Mutational analysis of a minibinder designed against Staphylococcus aureus ClpP

The target is the proteolytic subunit of the ATP-dependent Clp protease (ClpP) of Staphylococcus aureus: MNLIPTVIETTNRGERAYDIYSRLLKDRIIMLGSQIDDNVANSIVSQLLFLQAQDSEKDIYLYINSPGGSVTAGFAIYDTIQHIKPDVQTICIGMAASMGSFLLAAGAKGKRFALPNAEVMIHQPLGGAQGQATEIEIAANHILKTREKLNRILSERTGQSIEKIQKDTDRDNFLTAEEAKEYGLIDEVMVPETK

The starting design is a 64-residue minibinder: MIRRYKFNLKEVRKQHKEQEKDFLKFLKETGDDEEEEYKKIFKKAAKEIEEYVKEYNKKVDEEV

A model of the two together, with the target as the first chain:
């Protein structure tokens, strides 16, 4: 089932219907609200490059509510964020888990946020293999190398040592927004103004 | 060798064209008269996407 959300906007002259994602994109807002796969990566990369073409100086806002997904698709998004000229602000709403938390930390330093009740989860990459012993060994070596690469980048992005990251990601590790800030995954928790 | 993502350029082009179509429709339906300006931006973006994707995939092939 393919649904494109339609927003009905009431104006002084009546109602207009339009694609909510196009409205957000015009304001330089990209939503990552799903599991990460090749289609999501292609879509987000295209939006990032479109916004760079629109304006190479203004910040881009990437909202993340994602359980993660494909590591390789996530790296395509990560590499593009690092490639383009505009700063990408990352904002966790709801949940940023696995590759979702990795991309949250990939935002421009000083511009990585989470809402107060957001949850951030870090863990090592998952994998499995069946077949002849050699195929199992190849798959195991691949996942270990992938883990090493992810840990190195996360160490650079958070300031935590590689040894600490490896320990903290050995199992699913759920962090509150404040814990994610202390860990270095985000820079600030976005609290409502109450004064 | 670490798993590397390679873009499917045909699929990226398709998604970009679909996004352009939806966005230009959005401008028309909201009465926004910036359609010609955004057509130029989409044309520029399509060129940048093509160049980026080709260069990205080329680097993946060369790292073997």
């Amino acid at each position: 089932m393919n649904l494109i959300p339609t927003v009905i906007e009431t104006t002084n002259r009546g109602e207009r219907a339009y694609d909510i994602y196009s409205r957000l994109l015009k304001d330089r807002i990209i939503m990552l609200g799903s599991q990460i796969d090749d289609n999501v990566a292609n879509s987000i990369v295209s939006q990032l490059l479109f916004l760079q073409a629109q304006d190479s100086e203004k910040d881009i806002y990437l909202y993340i509510n994602s359980p993660g997904g494909s590591v390789t698709a996530g790296f395509a998004i990560y590499d593009t964020i690092q490639h383009i000229k505009p700063d990408v602000q990352t904002i966790c709403i709801g949940m940023a888990a696995s590759m979702g938390s990795f991309l949250l930390a990939a935002g421009a330093k000083g511009k990585r946020f989470a809402l107060p009740n957001a949850e951030v989860m870090i863990h090592q990459p998952l994998g499995g293999a069946q077949g002849q012993a050699t195929e199992i060994e190849i798959a195991a070596n691949h996942i270990l190398k992938t883990r090493e690469k992810l840990n190195r980048i996360l160490s650079e992005r958070t300031g935590q040592s590689i040894e600490k990251i490896q320990k903290d990601t050995d199992r699913d590790n759920f962090l509150t927004a404040e814990e994610a800030k202390e860990y270095g995954l985000i820079d600030e928790v976005m609290v409502p103004e109450t004064k | 060798m670490i798993r590397r993502y390679k873009f499917n350029l045909k699929e990226v082009r398709k998604q970009h064209k679909e996004q352009e179509k939806d966005f230009l429709k959005f401008l028309k339906e909201t009465g926004d008269d910036e359609e010609e300006e955004y057509k130029k931006i989409f044309k520029k973006a399509a060129k940048e996407i093509e160049e980026y994707v080709k260069e990205y995939n080329k680097k993946v092939d060369e790292e073997v």

The site is largely helical, and the binder covers it with two helices and an N-terminal loop. The loop lays Tyr5 and Phe7 around target Ala76. Helix 1 runs from target Asn42 to a strand bearing target Arg16 and Tyr18, setting Phe23 and Phe26 against target Ser22 and Lys26 on the way. Helix 2 crosses target Phe50 and Leu49 and reaches target Thr80 and Asp79 with Tyr52 and Tyr56.

All structures and outcomes described here are computed predictions, untested by experiment. Mutations always refer to the binder, and each variant is made from, and compared with, the running best, initially the starting design.

1. Met1Gln/Val12Ile/Thr30Val leaves predicted binding unchanged, and the starting design stays. In helix 1, Ile12 keeps the contact with target Asn42 and extends to target Val45, while Val30 meets target Tyr18 as the similarly shaped threonine does. Gln1 gives up a marginal contact with target Lys145.

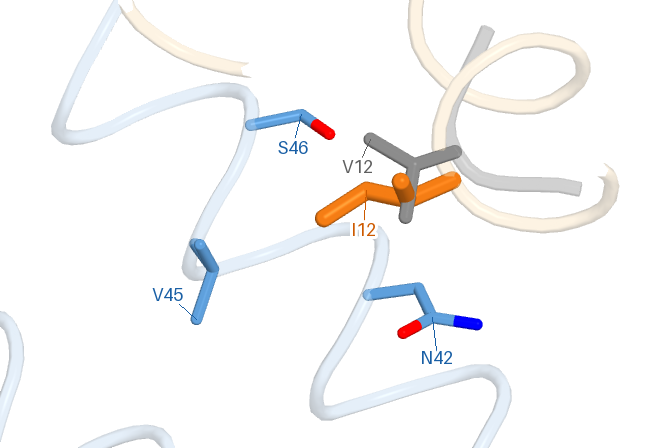
Val12Ile beside target Asn42, Val45 and Ser46, with the old side chain gray, the new one orange and target residues blue. Only one of the repeated predictions is pictured each time, with dashes for its possible hydrogen bonds; the text follows the consensus of the predictions, so the two can differ.

2. Met1Gln/Arg3Leu/Tyr5Met comes out slightly ahead in the prediction and becomes the running best. Met5 loses the tyrosine's hydrogen bond to target Asn42 but keeps its other neighbors and adds target Ala41. A flexible, nonpolar side chain may suit this alanine-rich patch. Leu3 only grazes the target and Gln1 has no lasting contact, but the small gain cannot be assigned to one mutation.

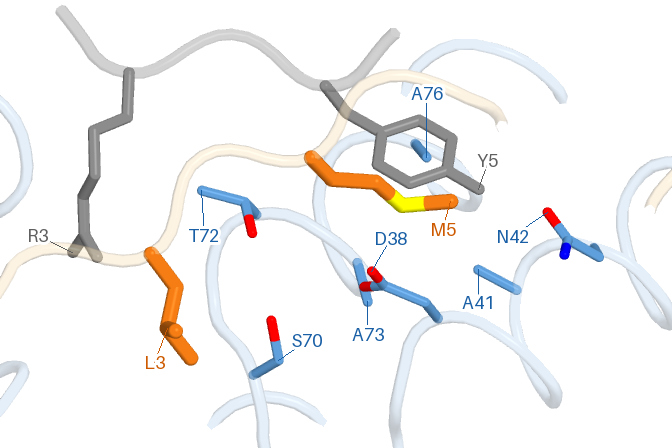
Tyr5Met and Arg3Leu with target Asp38, Ala41, Asn42, Thr72, Ala73 and Ala76.

3. With Glu29Phe/Phe42Met, predicted affinity is far lower. Phe29 retains the backbone hydrogen bond to target Arg16 and adds packing against target Glu9, Arg16 and Tyr18. In helix 2, however, Met42 scarcely reaches target Phe50, on which the original ring rests. Losing this aromatic pairing is a plausible cause, although a cost from Phe29 cannot be excluded.

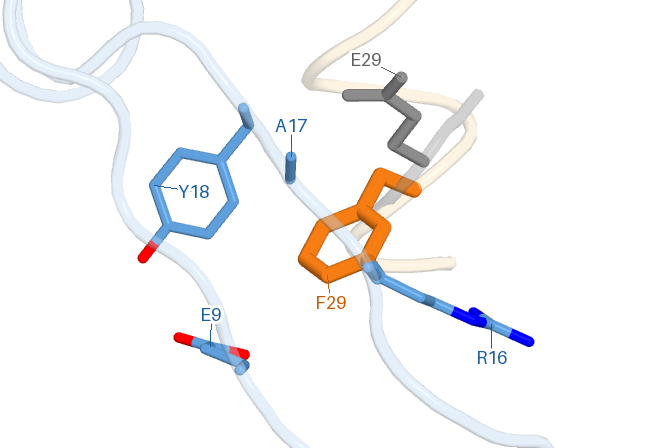
Glu29Phe near target Glu9, Arg16, Ala17 and Tyr18.

4. Lys28Arg/Gly31Asp/Ile41Thr is level with the running best in the prediction and is not kept. Asp31, in the loop between the helices, forms salt bridges with target Arg13 and Arg16, the latter also brushed by Arg28. Thr41 preserves the isoleucine's contacts with target Phe50, Ala53 and Gln54. Contacts lost by binder Val12 and Gln15 may offset the new charge pairs.

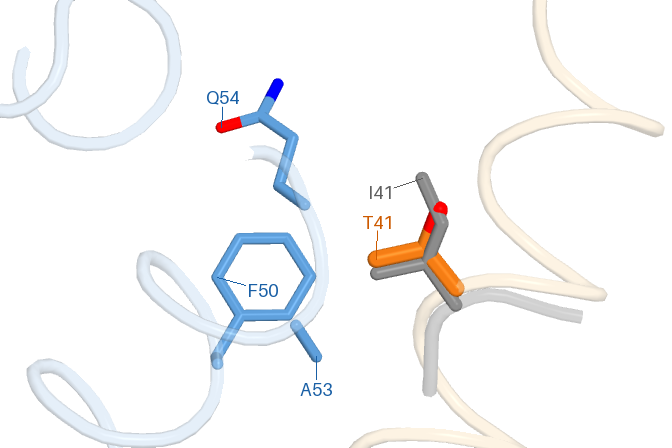
Ile41Thr against target Phe50, Ala53 and Gln54.

5. Leu3Ser/Gln15Tyr/Tyr52Gln greatly reduces predicted binding, and the binder can no longer be placed reliably. In the running best, Tyr52 lies against target Val45, Leu49, Thr80 and His83 and hydrogen bonds to that threonine, while Gln15 bonds to the backbone of target Asn39 and Ser43. Leu3 is peripheral. Glutamine probably cannot fill the space of the Tyr52 ring, though the other mutations may contribute.

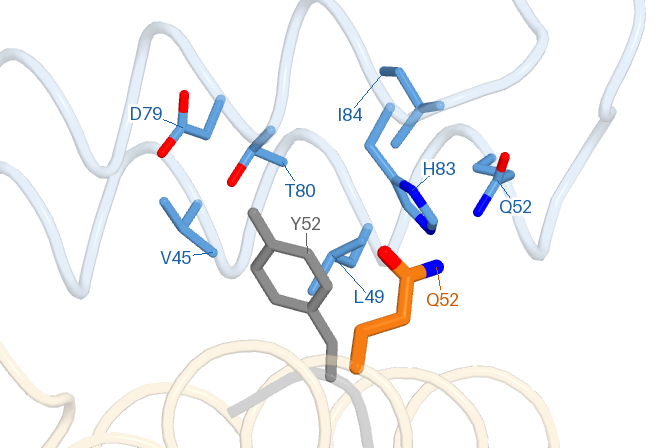
Tyr52Gln among target Val45, Leu49, Thr80 and His83.

6. Ile2Ser/Phe26Glu/Tyr56Ser falls far behind in the prediction. The modelled complex is uncertain, so only the old contacts offer clues: Ile2 touches target His142, Phe26 sits among target Tyr18, Ser22, Arg23 and Lys26, and Tyr56 hydrogen bonds to target Asp79. All three mutations remove nonpolar surface, and glutamate may be a poor substitute for a packed ring even beside basic residues.

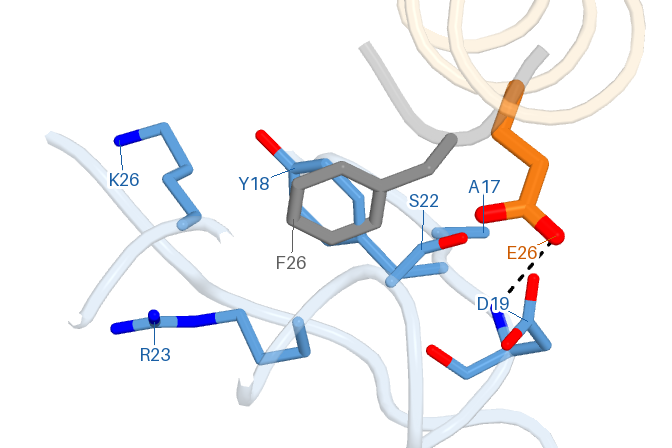
Phe26Glu with target Tyr18, Asp19, Ser22, Arg23 and Lys26.

7. Val12Ile/Gln19Met/Gly31Asp improves predicted binding, and all three mutations are carried forward. Where Gln19 contacts only target Leu25, Met19 spreads from helix 1 across target Leu25, Ser46, Gln47 and Phe50. Asp31 again pairs with target Arg13 and Arg16, and Ile12 stays on target Asn42. Since those two mutations appear in neutral variants, better hydrophobic filling by Met19 is the likeliest explanation, though it is not tested alone.

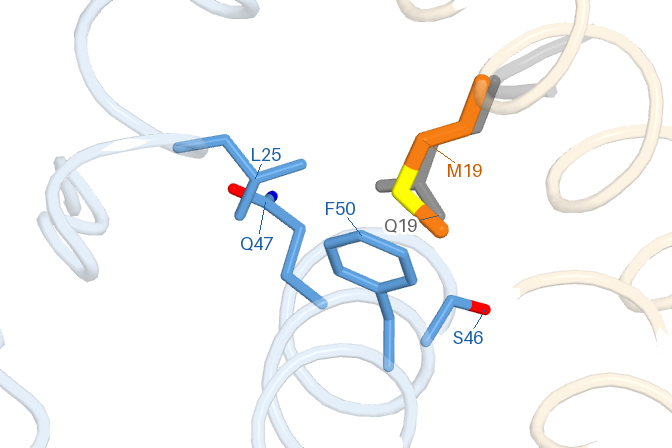
Gln19Met beside target Leu25, Ser46, Gln47 and Phe50.

8. For Gln15Tyr/Asp22Tyr/Thr30Arg, predicted affinity is lower. The new helix 1 contacts look favorable: Tyr15 hydrogen bonds to target Ser43 and Gln47, Tyr22 removes a negative charge near target Asp19, and Arg30 leaves target Tyr18 to pair with that aspartate. However, Phe26 loses its hold on target Tyr18 and Lys26, and Asp31 its salt bridge to target Arg16. The larger side chains may displace interactions worth more than those they add.

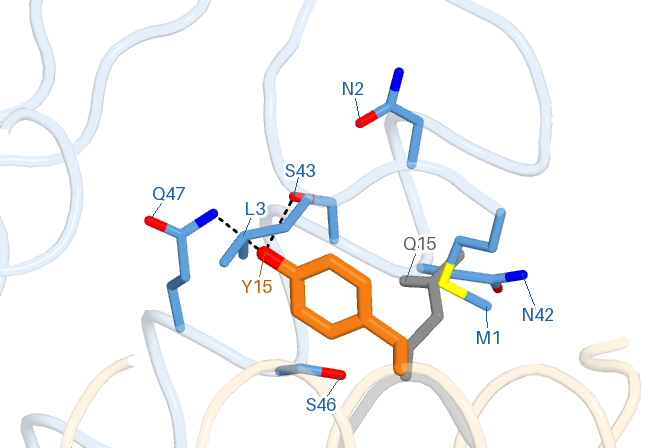
Gln15Tyr near target Met1, Leu3, Ser43, Ser46 and Gln47.

9. Leu3Glu/Thr30Gly reduces predicted binding. Glu3 contacts target His142 just as leucine does, but Gly30 has no side chain to offer target Tyr18, and neighboring Asp31 loses its bridge to target Arg16. Glycine may also loosen the end of helix 1, although its effect is not separated from that of the new charge at position 3.

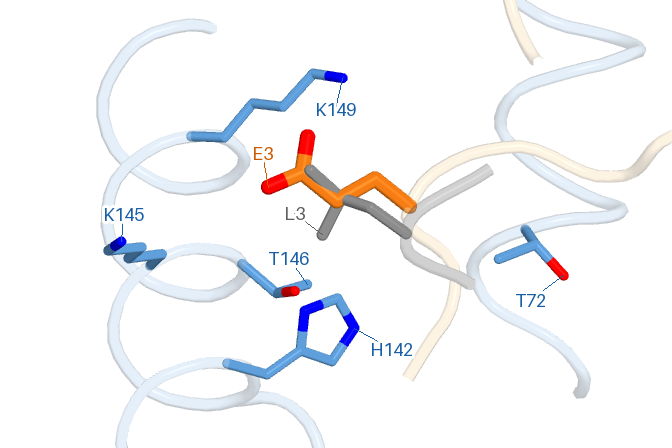
Leu3Glu with target Thr72, His142, Lys145, Thr146 and Lys149.

10. Phe23Ala/Glu29Asp comes out far behind in the prediction, with no dependable binding geometry. Phe23 normally covers target Ser22, Leu25 and Lys26, and alanine would probably leave a gap there. Glu29 bonds to target Arg16 through the backbone, which aspartate could also do, so the missing ring is the stronger suspect.

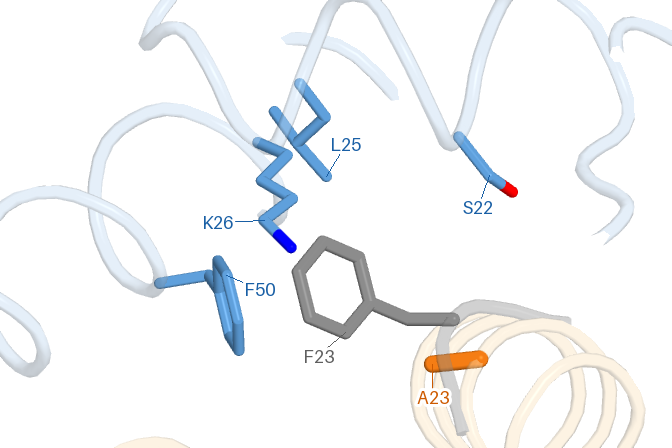
Phe23Ala beside target Ser22, Leu25, Lys26 and Phe50.

11. His16Phe/Ile41Thr has higher predicted affinity and becomes the running best. His16 makes no consistent contact, whereas Phe16 reaches from helix 1 to target Phe50. Thr41 keeps the isoleucine's partners. Elsewhere, Lys44 gains a hydrogen bond to the backbone of target Ala53, and Met19 withdraws from target Ser46 and Gln47. As Ile41Thr also occurs in neutral variant 4, the gain plausibly reflects fuller aromatic enclosure of target Phe50.

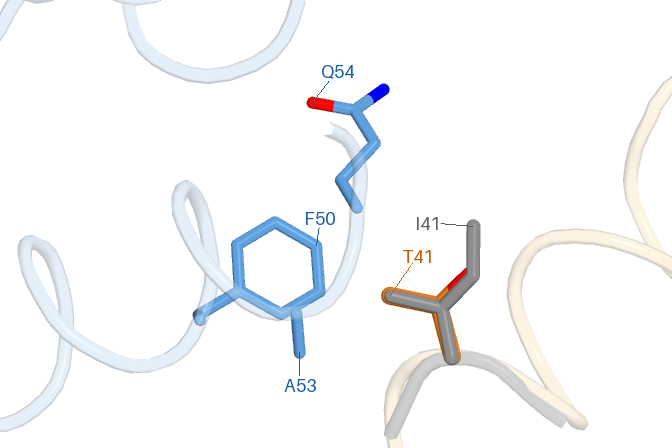
Ile41Thr with target Phe50, Ala53 and Gln54.

12. Leu3Tyr/Lys25Val/Asp32Tyr makes no appreciable difference to predicted binding and is set aside. Tyr3 exchanges target Thr146 for target His142 and Lys149, and position 25 remains off the interface. Tyr32 replaces a salt bridge to target Lys26 with packing against the same residue, suggesting that this charge pair is replaceable, perhaps because Glu34 supplies another.

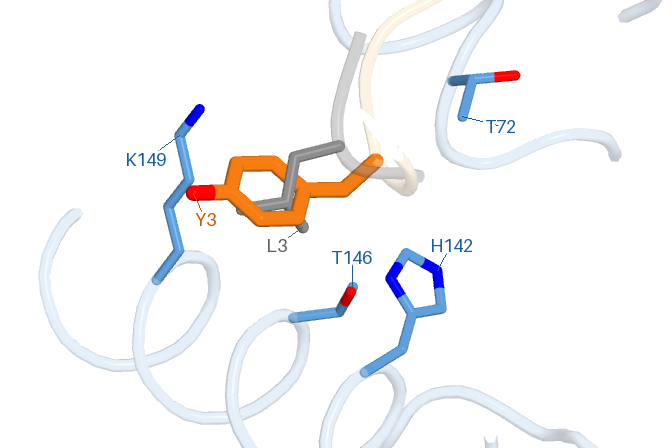
Leu3Tyr among target Thr72, His142, Thr146 and Lys149.

13. After Ile2Ser/Thr41Ile, predicted affinity is about the same, so the running best stands. Position 2 only skims target Thr72 and His142 with either side chain, and the restored Ile41 meets the same residues as threonine. This tolerance supports the inference that Phe16 accounts for the gain in variant 11.

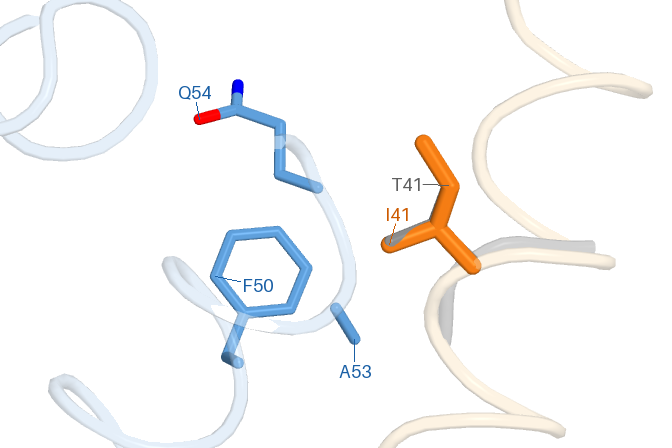
Thr41Ile against target Phe50, Ala53 and Gln54.

14. Met19Leu/Tyr38Trp ties in the prediction and is not adopted. Leu19 stays on target Leu25 but trades target Phe50 for target Gln47. In helix 2, Trp38 still lies against target Lys26 and Phe50, with packing in place of the tyrosine's hydrogen bond to target Gln54. Glu34 loses its bridge to target Lys26 while Glu29 gains one to target Arg16, so the changes may roughly cancel.

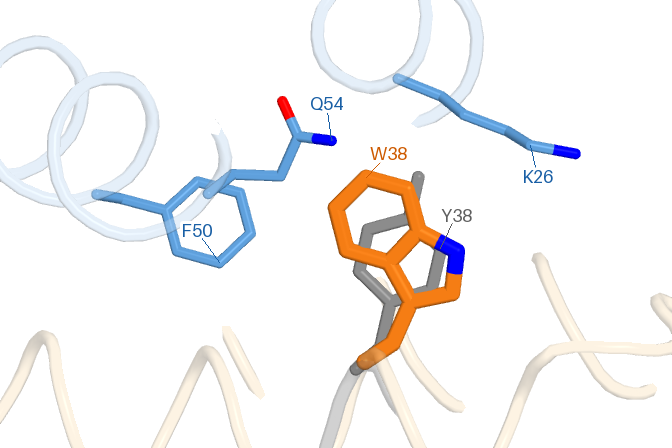
Tyr38Trp beside target Lys26, Phe50 and Gln54.

15. Lys44Leu/Ile49Tyr/Tyr56Thr sharply lowers predicted affinity and leaves the binder's placement in doubt. All three positions lie in helix 2, where Lys44 contacts target Ala53, Ile49 fits against target Ser46 and Leu49, and Tyr56 bonds to target Asp79. Tyrosine may be too bulky at position 49, and threonine too short at position 56.

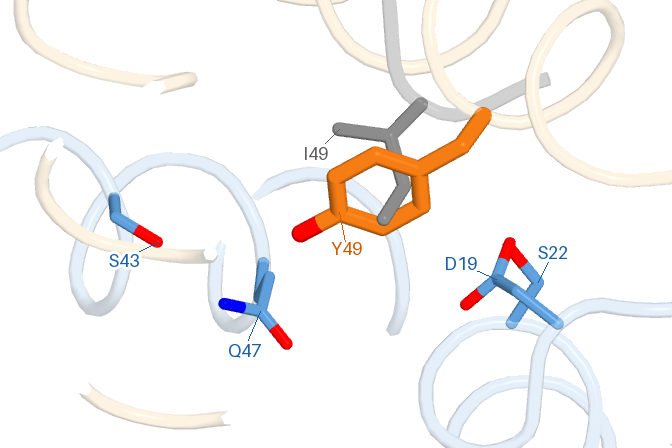
Ile49Tyr, with the old binder laid onto the new pose, near target Asp19, Ser22, Ser43 and Gln47.

16. With Phe23His/Thr30Trp, predicted binding is greatly reduced, and no convincing complex emerges. Histidine offers a smaller, more polar ring where Phe23 meets target Leu25, while tryptophan may crowd the place of Thr30 beside target Tyr18. The result echoes variant 10, but neither isolates position 23.

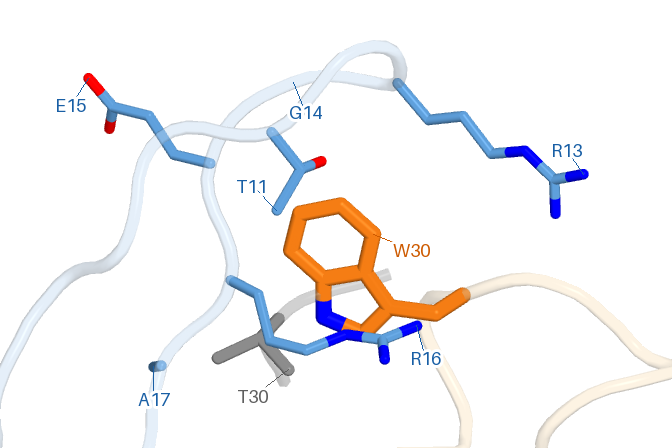
Thr30Trp, with the old binder superimposed on the new pose, near target Thr11, Arg13, Glu15 and Arg16.

17. Glu11Tyr/Tyr38Trp/Glu48Val comes out behind in the prediction. Tyr11 makes closer contact with target Asn39 and Asn42, Val48 remains marginal, and Trp38 behaves as in neutral variant 14. These contacts do not explain the decline. It may be indirect, since Met5 loses target Ala76 and Gln15 its hydrogen bond to the backbone of target Asn39.

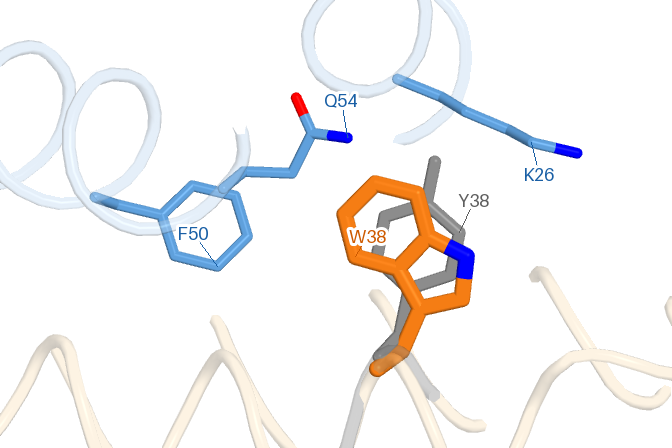
Tyr38Trp with target Lys26, Phe50 and Gln54.

18. Met19Val/Glu29Gln/Tyr52Gln gives far lower predicted affinity, and the model settles on no trustworthy arrangement. Valine probably cannot span target Leu25 and Phe50 as methionine does, whereas Gln29 could in principle keep the backbone bond to target Arg16. Tyr52Gln again removes the ring beside target Leu49 and Thr80, and its presence here and in variant 5 suggests that this tyrosine is an anchor.

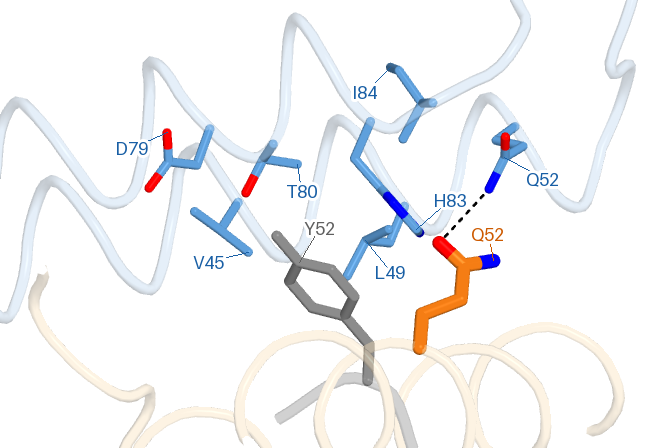
Tyr52Gln beside target Val45, Leu49, Thr80 and His83.

The best design overall is variant 11, which carries Met1Gln/Arg3Leu/Tyr5Met/Val12Ile/His16Phe/Gln19Met/Gly31Asp/Ile41Thr. It comes out far ahead of the starting design in the prediction, with a confidently modelled interface. Its sequence is: QILRMKFNLKEIRKQFKEMEKDFLKFLKETDDDEEEEYKKTFKKAAKEIEEYVKEYNKKVDEEV

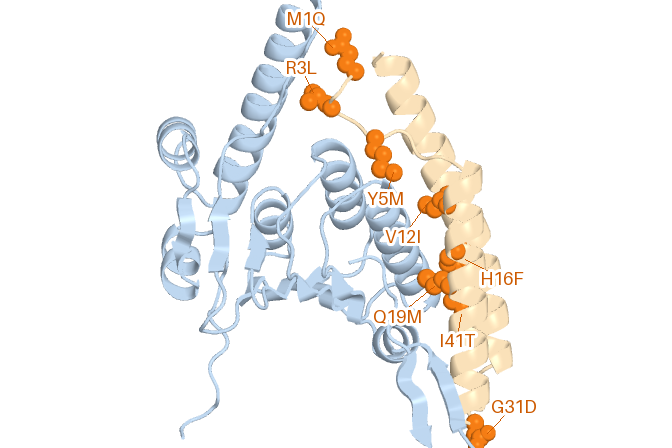
The final complex, with the target pale blue, the binder pale orange and side chains that differ from the start as orange spheres.

For this target, the predictions favor a hydrophobic core around target Leu25 and Phe50, built from binder Phe16, Phe23 and Phe42, methionine or leucine at position 19, and an aromatic residue at 38. On either side, they favor keeping Phe26 and a compact threonine or valine at 30 against target Tyr18, and Ile49, Tyr52 and Tyr56 along helix 2, with the tyrosines hydrogen bonding to target Thr80 and Asp79. Met5 appears to suit the alanine-rich patch, and acidic loop residues complement target Arg13, Arg16 and Lys26, although added salt bridges do not guarantee a gain. Binder positions 2, 32 and 41 tolerate some change. Because mutations always come in groups, these assignments remain inferences. The predictions chiefly disfavor replacing the interface aromatics of the helices with smaller or more polar residues, and adding bulk at positions 15, 30 or 49, where it may disturb the existing fit.